The starting design is an antibody Fv modelled against an HTH cro/C1-type domain-containing protein, where it sits across a patch of helices and loops. Every structure and binding outcome here is computed, and none comes from an experiment.

Target sequence: MFVKPNAFMLLREERLKQRLTQRELAKKMGFNSPQRLANIEYGHGNLTLENALIAAKALNVSSSLFISDKVKQYV

Starting design: VH: EVKLVESGGDLVKPGGSLKLSCAASGFTFSEYSMSWVRQTPDKRLEWVATILRSGSVTYYPDSVKGRFTISRDNAKNTLYLQIDSLKSEDTAIYFCARSYYGIAMDYWGQGTSVTVSS VL: DIVMTQSPATLSVTPGDRVSLSCRASQTVDNYAHWYQQKSHESPRLLIKFAKELESGIPSRFSGSGSGSDFTLSINSVEPEDVGVYYCQNSMNLPFTFGGGTKLEIK

Here is the predicted structure of the unmutated complex.
């Protein structure tokens, strides 16, 4: 079970769909600053399995949005 | 058969603008992330933009951020790249590419040539 | 930015030779490295994704190996049609970056 290779992009997409700022989502995720989330959304902060699960809970979406059992994915 | 056809490349002066287009066929365009990659005269490849399937999420390297705008029209199966404030270092062949997961370019067009010269 | 360094810059071979092309990342990219081939006057095409996964339609003489920061593209018996430039690409972090390429030639 692994975080999807593009999960950081999907996280940003879902945040924008819900009309949340990085500050608002970072707070919901328990981050001390929006910069940590900004780094994650640009592929610089490594979206760990733990943070992917925290993000899914904070966004009230299925963890399957970010997490996969396989490296190969359909689009 | 997946097909990508770029157009809109031209000879322009520094400070000018261009809009590149990429017509897509042979796949469900609205289900795929798309990218632009350019090849400079020294044959180096440089990623310049990615857009997710809905069009709402875009990414750019610092070298083009603020000057380049990627967009898509899913109803027309067309990808765009607006290039503003052109510099001589933007001289390149610009390829439209379909992006596997938004991160690898599994199909490429033939490219359109942009030359920035005074 | 992650720098992808390819060596050698040019490789001259005889048909039938086994060859290996090197790509090194300036920091770990796990398996998020991809290989492209560009023949003269053509667009790049994807050969290998995720370091080792051969793309559909690519001849089985091509293979990829490595993980972390060191990656190798191998051709177990070079054919004349394999002449071209080979690029590796980082997709671990933005910006996505390409190596400078290895030109494969026939003697």
């Amino acid at each position: 079970m692994f975080v999807k290779p593009n999960a950081f992009m999907l996280l940003r997409e879902e945040r924008l769909k819900q009309r949340l700022t990085q500050r608002e989502l970072a707070k919901k995720m328990g981050f001390n600053s929006p910069q940590r989330l900004a780094n994650i959304e640009y592929g610089h902060g490594n979206l760990t399995l733990e943070n992917a699960l925290i993000a899914a809970k904070a966004l009230n979406v299925s963890s399957s949005l970010f997490i996969s059992d396989k490296v190969k994915q359909y689009v | 058969e997946v097909k990508l056809v770029e157009s809109g490349g031209d000879l322009v002066k520094p400070g000018g603008s261009l809009k590149l287009s990429c017509a897509a066929s042979g796949f469900t365009f609205s289900e795929y992330s798309m990218s632009w990659v350019r090849q400079t005269p020294d044959k180096r490849l440089e990623w310049v933009a990615t857009i997710l399937r809905s069009g709402s999420v875009t990414y750019y390297p610092d070298s083009v951020k603020g000057r380049f705008t990627i967009s898509r029209d899913n109803a027309k199966n067309t990808l765009y790249l607006q290039i503003d404030s052109l510099k001589s270092e933007d001289t390149a062949i610009y390829f439209c590419a379909r992006s596997y997961y938004g991160i690898a370019m599994d199909y490429w067009g033939q490219g359109t040539s942009v030359t920035v010269s005074s | 930015d992650i720098v992808m360094t390819q060596s050698p810059a040019t490789l001259s071979v005889t048909p039938g030779d086994r060859v290996s092309l090197s790509c090194r990342a300036s920091q770990t990219v796990d398996n998020y490295a991809h290989w492209y081939q560009q023949k003269s006057h053509e667009s790049p095409r994807l050969l290998i994704k995720f370091a080792k996964e051969l793309e559909s339609g690519i001849p089985s003489r091509f293979s990829g190996s490595g993980s972390g920061s060191d990656f190798t593209l191998s051709i177990n018996s070079v054919e004349p049609e394999d002449v071209g430039v080979y690029y590796c690409q980082n997709s671990m972090n933005l910006p996505f970056t390409f190596g400078g390429g290895t030109k494969l030639e026939i003697k």

Binder residues carry H: or L: for the heavy or light chain, and target residues have no prefix. Numbering runs sequentially along each chain rather than by an antibody scheme.

CDR-H2 lies along a target helix. H:Leu52 rests on Met9 and Glu13, H:Val57 meets Arg12 and Glu13, and H:Ser54 hydrogen-bonds to Glu13. H:Tyr59 lies against Phe8, Met9, Arg12 and Tyr42 and hydrogen-bonds to the backbone of Glu41.

In a target loop, Pro5 is met by H:Tyr101, L:Tyr32 and L:Phe50, and the backbone of H:Tyr101 bonds to Asn6. From CDR-L3, L:Asn93 touches Gly43, L:Phe96 touches Met9, and L:Leu94 sits against Phe8 and Tyr42 while its backbone bonds to His44. This design is the first running best.

Q: Could you give me your best estimate of whether H:Y59R + L:N93R strengthens, weakens or preserves binding to the target?

A: Weakens it greatly, by this estimate. The variant has no reliable placement on the target, so its new contacts are unknown. An arginine in place of H:Tyr59 removes a well-packed ring and could bring positive charge beside Arg12. L:Asn93, which lay against Gly43, also becomes longer and charged, so either change could be responsible. Neither is kept.

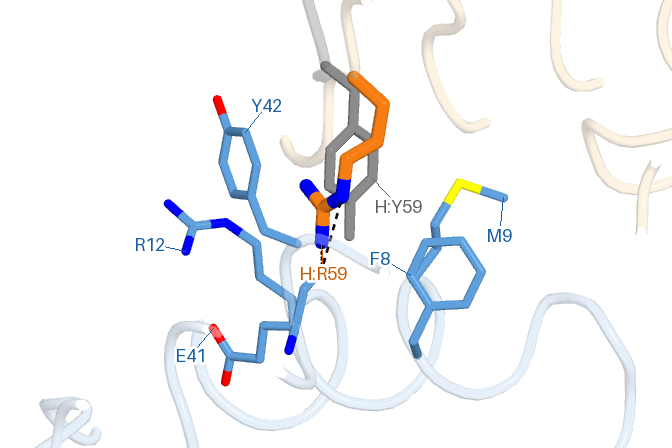
H:Y59R beside Phe8, Met9, Arg12, Glu41 and Tyr42, with the old side chain in gray, the new one in orange and target residues in blue. The close-ups each come from a single predicted structure, whose polar contacts are dashed; a bond that most other predictions lack is treated as absent in the text.

Q: Might the H:Y59R + H:A104G variant be expected to bind the target more poorly?

A: Yes, much poorer binding is expected. Again the model cannot settle on a bound arrangement. H:Ala104 had no lasting contact with the target, though glycine could loosen CDR-H3. Suspicion falls on losing H:Tyr59, which this variant shares with the previous one, but neither isolates it. The starting design stays.

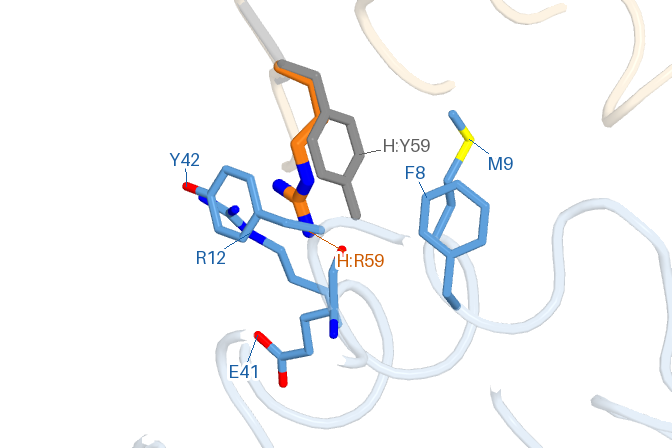
H:Y59R near Phe8, Met9, Arg12, Glu41 and Tyr42, with the variant laid onto the earlier design's pose.

Q: What happens to binding of the target when the binder carries H:Y32W + H:S33D?

A: Binding probably improves. Neither CDR-H1 residue had a steady hold on the target. H:Trp32 still has none, and H:Asp33 only brushes Asn6. An aspartate can suit a neighbouring amide, but so faint a contact does not explain the gain. Both changes enter the running best.

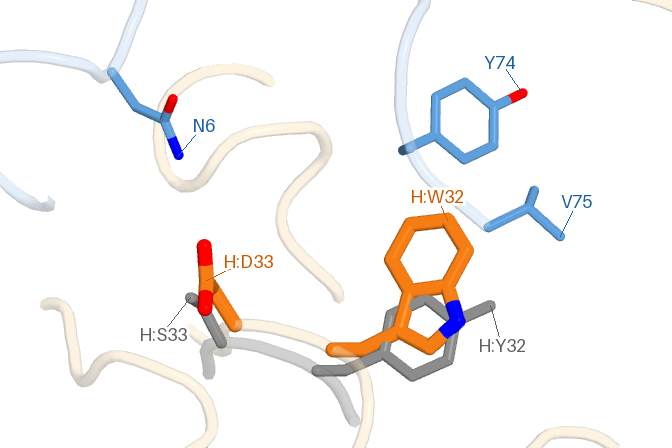
H:Y32W + H:S33D, shown with Asn6, Tyr74 and Val75.

Q: Is H:Y101H + L:F96L likely to strengthen binding?

A: Yes, likely, according to the model. H:His101 keeps the tyrosine's contact and backbone hydrogen bond with Asn6, and it now leans on Tyr74 instead of Pro5. L:Leu96 gives up the phenylalanine's contact with Met9. Two smaller side chains may let the loops settle more comfortably, though their contributions cannot be separated. Both are carried forward.

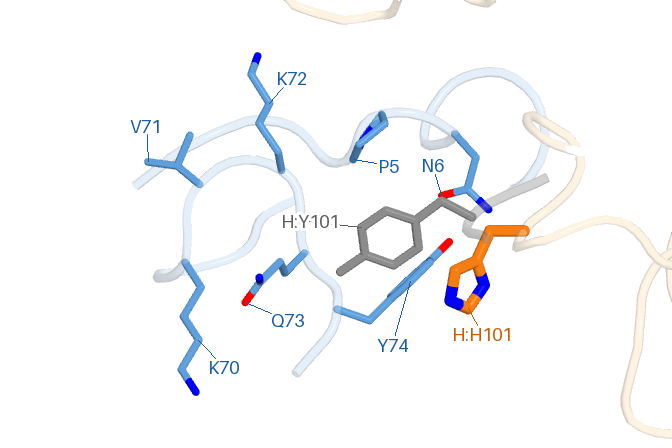
H:Y101H, shown with Pro5, Asn6 and the stretch from Lys70 to Tyr74.

Q: Can you explain how H:Y59N + H:G102N changes binding to the target?

A: It sharply erodes predicted binding. No dependable complex emerges. Asparagine is probably too short to cover Met9, Arg12 and Tyr42 and still reach the Glu41 backbone as H:Tyr59 does. H:Gly102 only grazed Met9, but giving it a side chain could alter the loop's shape. Both changes are dropped.

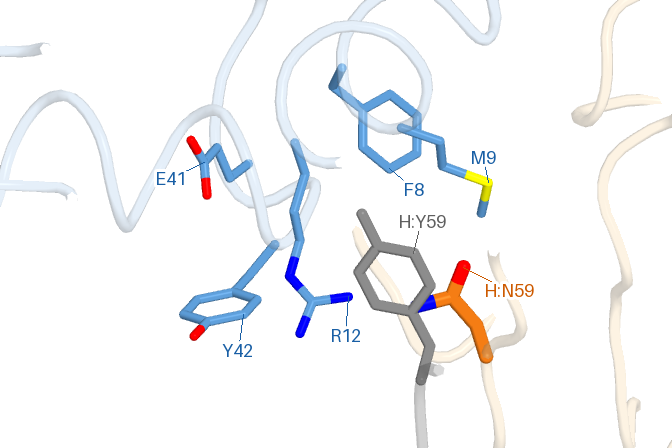
H:Y59N, shown with Phe8, Met9, Arg12, Glu41 and Tyr42.

Q: Would H:S56Y + L:Y32Q be a step backward for this binder?

A: No, a predicted step forward. H:Ser56 hardly reached Glu13 and Leu16, whereas H:Tyr56 lies against Lys17, whose long hydrocarbon stem is a good partner for a ring. L:Gln32 maintains the tyrosine's contact with Pro5, while H:His101 loses its packing against Asn6. Wider coverage of the helix is a plausible benefit, although the glutamine may also contribute. The pair joins the running best.

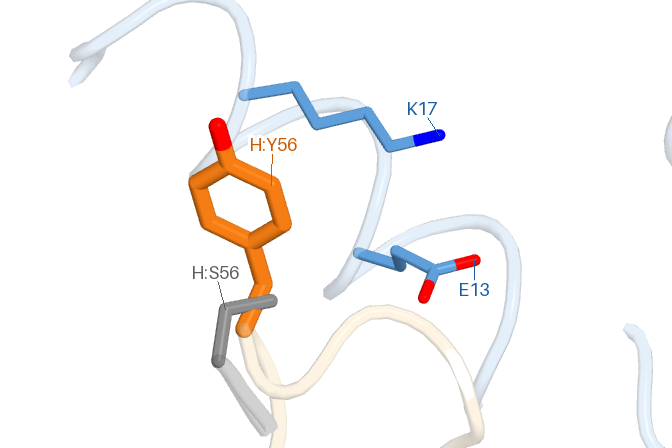
H:S56Y, shown with Glu13 and Lys17.

Q: What is your best estimate of whether H:Y56R + L:L94E strengthens, weakens or preserves binding?

A: Weakens it substantially, by this estimate. The variant's position is too uncertain to read contacts from. Judging by the old ones, H:Arg56 would face the like charge of Lys17, and L:Glu94 would put a carboxylate where leucine met the rings of Phe8 and Tyr42. Either could be costly, and the running best is unchanged.

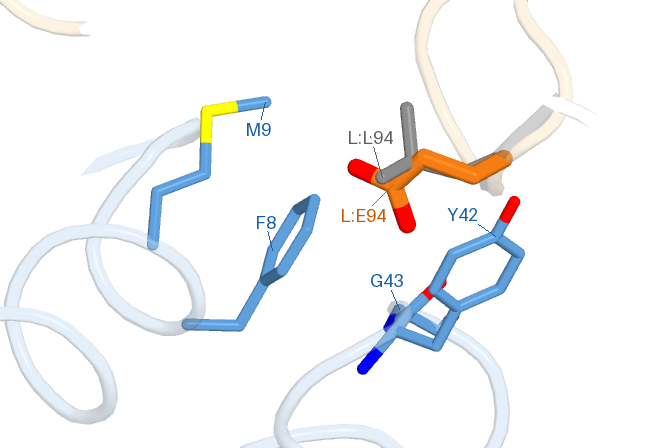
L:L94E near Phe8, Met9, Tyr42 and Gly43, with the variant superimposed on the earlier design's pose.

Q: Might H:H101W + L:L94F be expected to bind more poorly?

A: Yes, far poorer binding is expected. L:Phe94 keeps the leucine's contacts with Phe8 and Tyr42 and its backbone bonds to Tyr42 and His44, and it even reaches Met9. H:Trp101 rests on Asn6 but loses the backbone bond there and the contact with Tyr74. H:Ile103 also comes away from Pro5. The larger rings may be displacing the loops, so an added contact need not mean a better fit. Neither is retained.

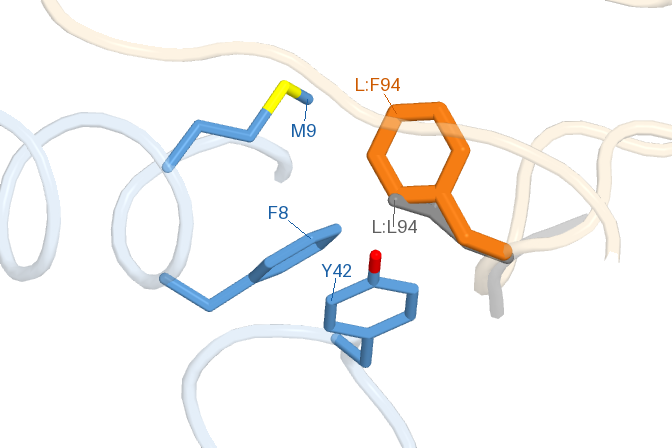
L:L94F, shown with Phe8, Met9 and Tyr42.

Q: What happens to binding when the binder carries L:L94W?

A: Binding probably deteriorates severely. The model no longer places the binder with any certainty, and here a single change is responsible. Leucine fitted against Phe8 and Tyr42 with its backbone bonded to Tyr42 and His44. Tryptophan is also hydrophobic, so its bulk and shape are the likely trouble. The running best keeps leucine.

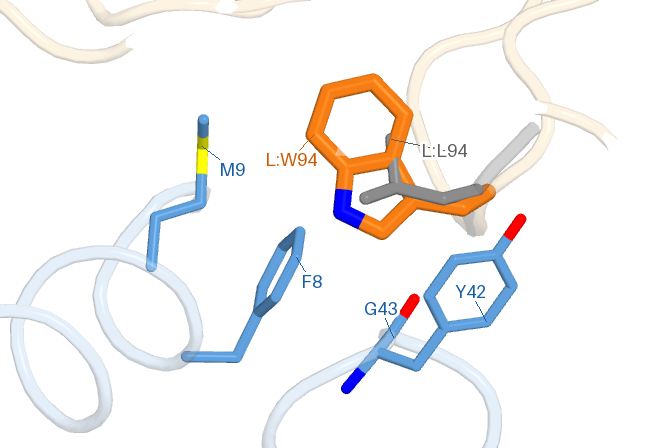
L:L94W, shown with Phe8, Met9, Tyr42 and Gly43.

Q: Is H:G102T + L:Q32E likely to strengthen binding?

A: No, it is predicted to weaken it markedly. No trustworthy arrangement is found. Glutamate has nearly the shape of L:Gln32 but would set a charge against nonpolar Pro5. Threonine restricts the backbone much more than H:Gly102, which lay just within reach of Met9. The two effects cannot be told apart, and both changes are discarded.

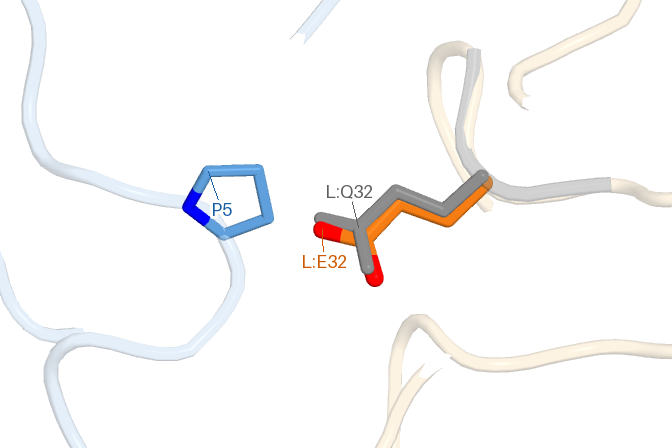
L:Q32E beside Pro5, with the variant laid onto the earlier design's pose.

Q: How does H:Y59I + H:Y100F change binding?

A: It heavily erodes modelled binding. The bound position is again unresolved. Isoleucine is hydrophobic, but it has neither a flat ring for Met9, Arg12 and Tyr42 nor a hydroxyl for the Glu41 backbone. H:Tyr100 had no stable target contact, which makes H:Y59I the likelier cause without proving it. The running best stands.

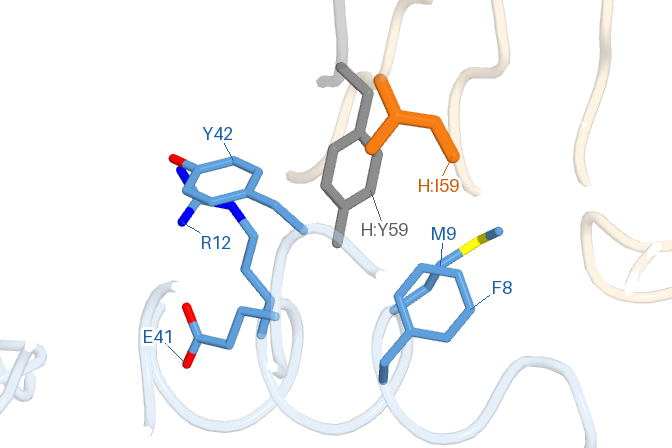
H:Y59I, shown with Phe8, Met9, Arg12, Glu41 and Tyr42.

Q: Would H:G102Y + L:N31L be a step backward?

A: Yes, predicted binding worsens a great deal. Where glycine grazed Met9, H:Tyr102 merely skims Pro5 and Asn6. L:Leu31, like the asparagine before it, has no regular contact. Meanwhile, the backbone bond between L:Leu94 and Tyr42 disappears, suggesting that the binder shifts for little return. Neither change is adopted.

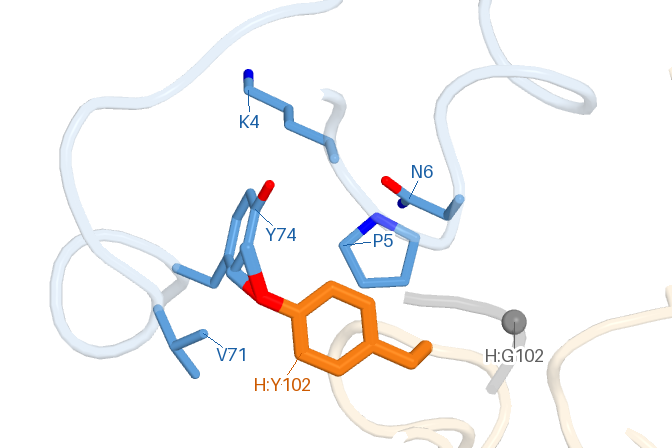
H:G102Y near Lys4, Pro5, Asn6, Val71 and Tyr74, with the old binder laid onto the new pose.

Q: Could you estimate whether H:Y59R alone strengthens, weakens or preserves binding?

A: Weakens it greatly, by this estimate. H:Arg59 still meets Arg12 and Tyr42 and bonds to the Glu41 backbone, but it loses Met9 and brings its positive charge close to Arg12. H:Leu52 also parts from Glu13. Repulsion probably contributes. Since the variants with uncharged asparagine and isoleucine also fared badly, albeit alongside other changes, the broader inference is that this site favors the tyrosine's ring and reach. Tyrosine stays.

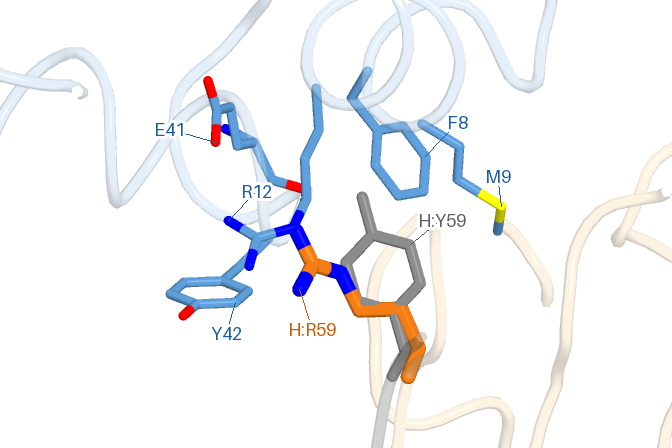
H:Y59R, shown with Phe8, Met9, Arg12, Glu41 and Tyr42.

Q: Might the H:H101Y + L:M92R variant be expected to bind more poorly?

A: Yes, poorer binding is expected. H:Tyr101 retains the histidine's contacts with Asn6 and Tyr74. L:Arg92 hydrogen-bonds to Asn46, where methionine only brushed Phe8, Gly43 and Asn46. New bonds also join the H:Thr58 backbone to Arg12 and H:Tyr100 to the Tyr74 backbone. However, L:Asn93 leaves Gly43, and L:Leu94 loses its backbone bond with Tyr42. Close seating of CDR-L3 may matter more than the bonds gained. The pair is set aside.

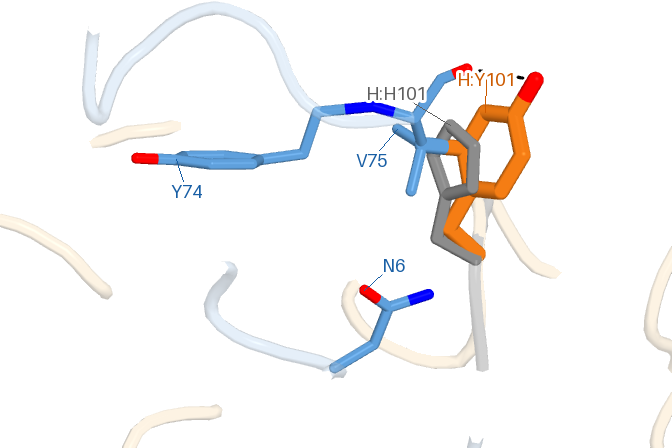
H:H101Y, shown with Asn6, Tyr74 and Val75.

Q: Is L:N93D likely to strengthen binding?

A: No, the prediction is much weaker binding. The variant finds no convincing place on the target, although aspartate is almost the same size as the asparagine that lay against Gly43. A charge may be hard to accommodate so near the target's loop, or the amide may help shape CDR-L3. Both readings fit the earlier variant containing L:N93R. Asparagine remains.

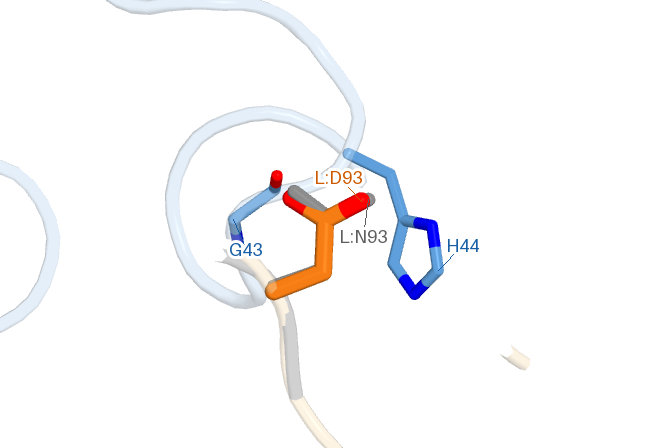
L:N93D beside Gly43 and His44, with the variant superimposed on the earlier design's pose.

Q: Briefly, how does L:L94I change binding to the target?

A: It boosts predicted binding. Like leucine, L:Ile94 sits against Phe8 and Tyr42 and makes backbone bonds to Tyr42 and His44, so the contacts alone do not explain the gain. Branching nearer the backbone may steady the loop or refine the fit, without the bulk of phenylalanine and tryptophan or the charge of glutamate. The change is kept.

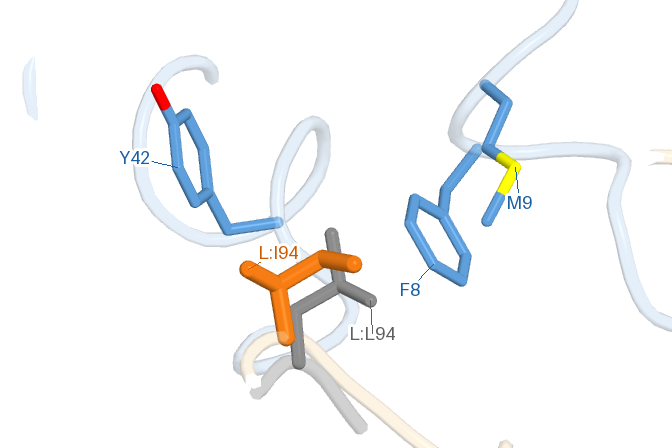
L:L94I, shown with Phe8, Met9 and Tyr42.

The best design overall carries H:Y32W + H:S33D + H:S56Y + H:Y101H + L:Y32Q + L:L94I + L:F96L. It is predicted to bind far better than the starting design, and its interface is modelled with confidence.

Final design: VH: EVKLVESGGDLVKPGGSLKLSCAASGFTFSEWDMSWVRQTPDKRLEWVATILRSGYVTYYPDSVKGRFTISRDNAKNTLYLQIDSLKSEDTAIYFCARSYHGIAMDYWGQGTSVTVSS VL: DIVMTQSPATLSVTPGDRVSLSCRASQTVDNQAHWYQQKSHESPRLLIKFAKELESGIPSRFSGSGSGSDFTLSINSVEPEDVGVYYCQNSMNIPLTFGGGTKLEIK

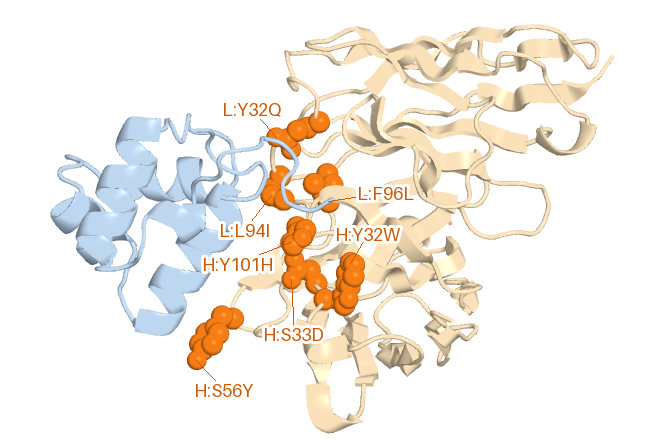
The whole final complex, with the target in pale blue, the binder in pale orange and the side chains that differ from the start as orange spheres.

The predictions favor a binder built around two positions beside Tyr42. One is H:Tyr59, which also covers Met9 and Arg12 and bonds to the Glu41 backbone. The other is light-chain position 94, best filled by a medium-sized aliphatic side chain, with isoleucine ahead of leucine. It meets Phe8 and Tyr42 while its backbone bonds to Tyr42 and His44. Next to it, neutral L:Asn93 suits Gly43 and His44.

Along the helix, the favored design sets nonpolar H:Leu52 and H:Val57 against the patch formed by Met9, Arg12 and Glu13, with H:Ser54 bonding to Glu13 and the ring of H:Tyr56 over Leu16 and Lys17. H:Ile103, L:Gln32 and L:Phe50 surround Pro5. H:Tyr100 and H:His101 meet Tyr74, and the histidine's backbone bonds to Asn6. Apart from L:L94I, the retained changes arrived in pairs, so their individual worth is uncertain.

The predictions argue against replacing H:Tyr59, putting a large ring at light-chain position 94, or turning L:Asn93 into an acid. More tentatively, because the evidence comes from paired changes, they favor keeping H:Gly102 and avoiding positive charge beside Lys17 or negative charge against Pro5, Phe8 and Tyr42. Extra hydrogen bonds appear to be a poor trade when CDR-L3 loses its close fit.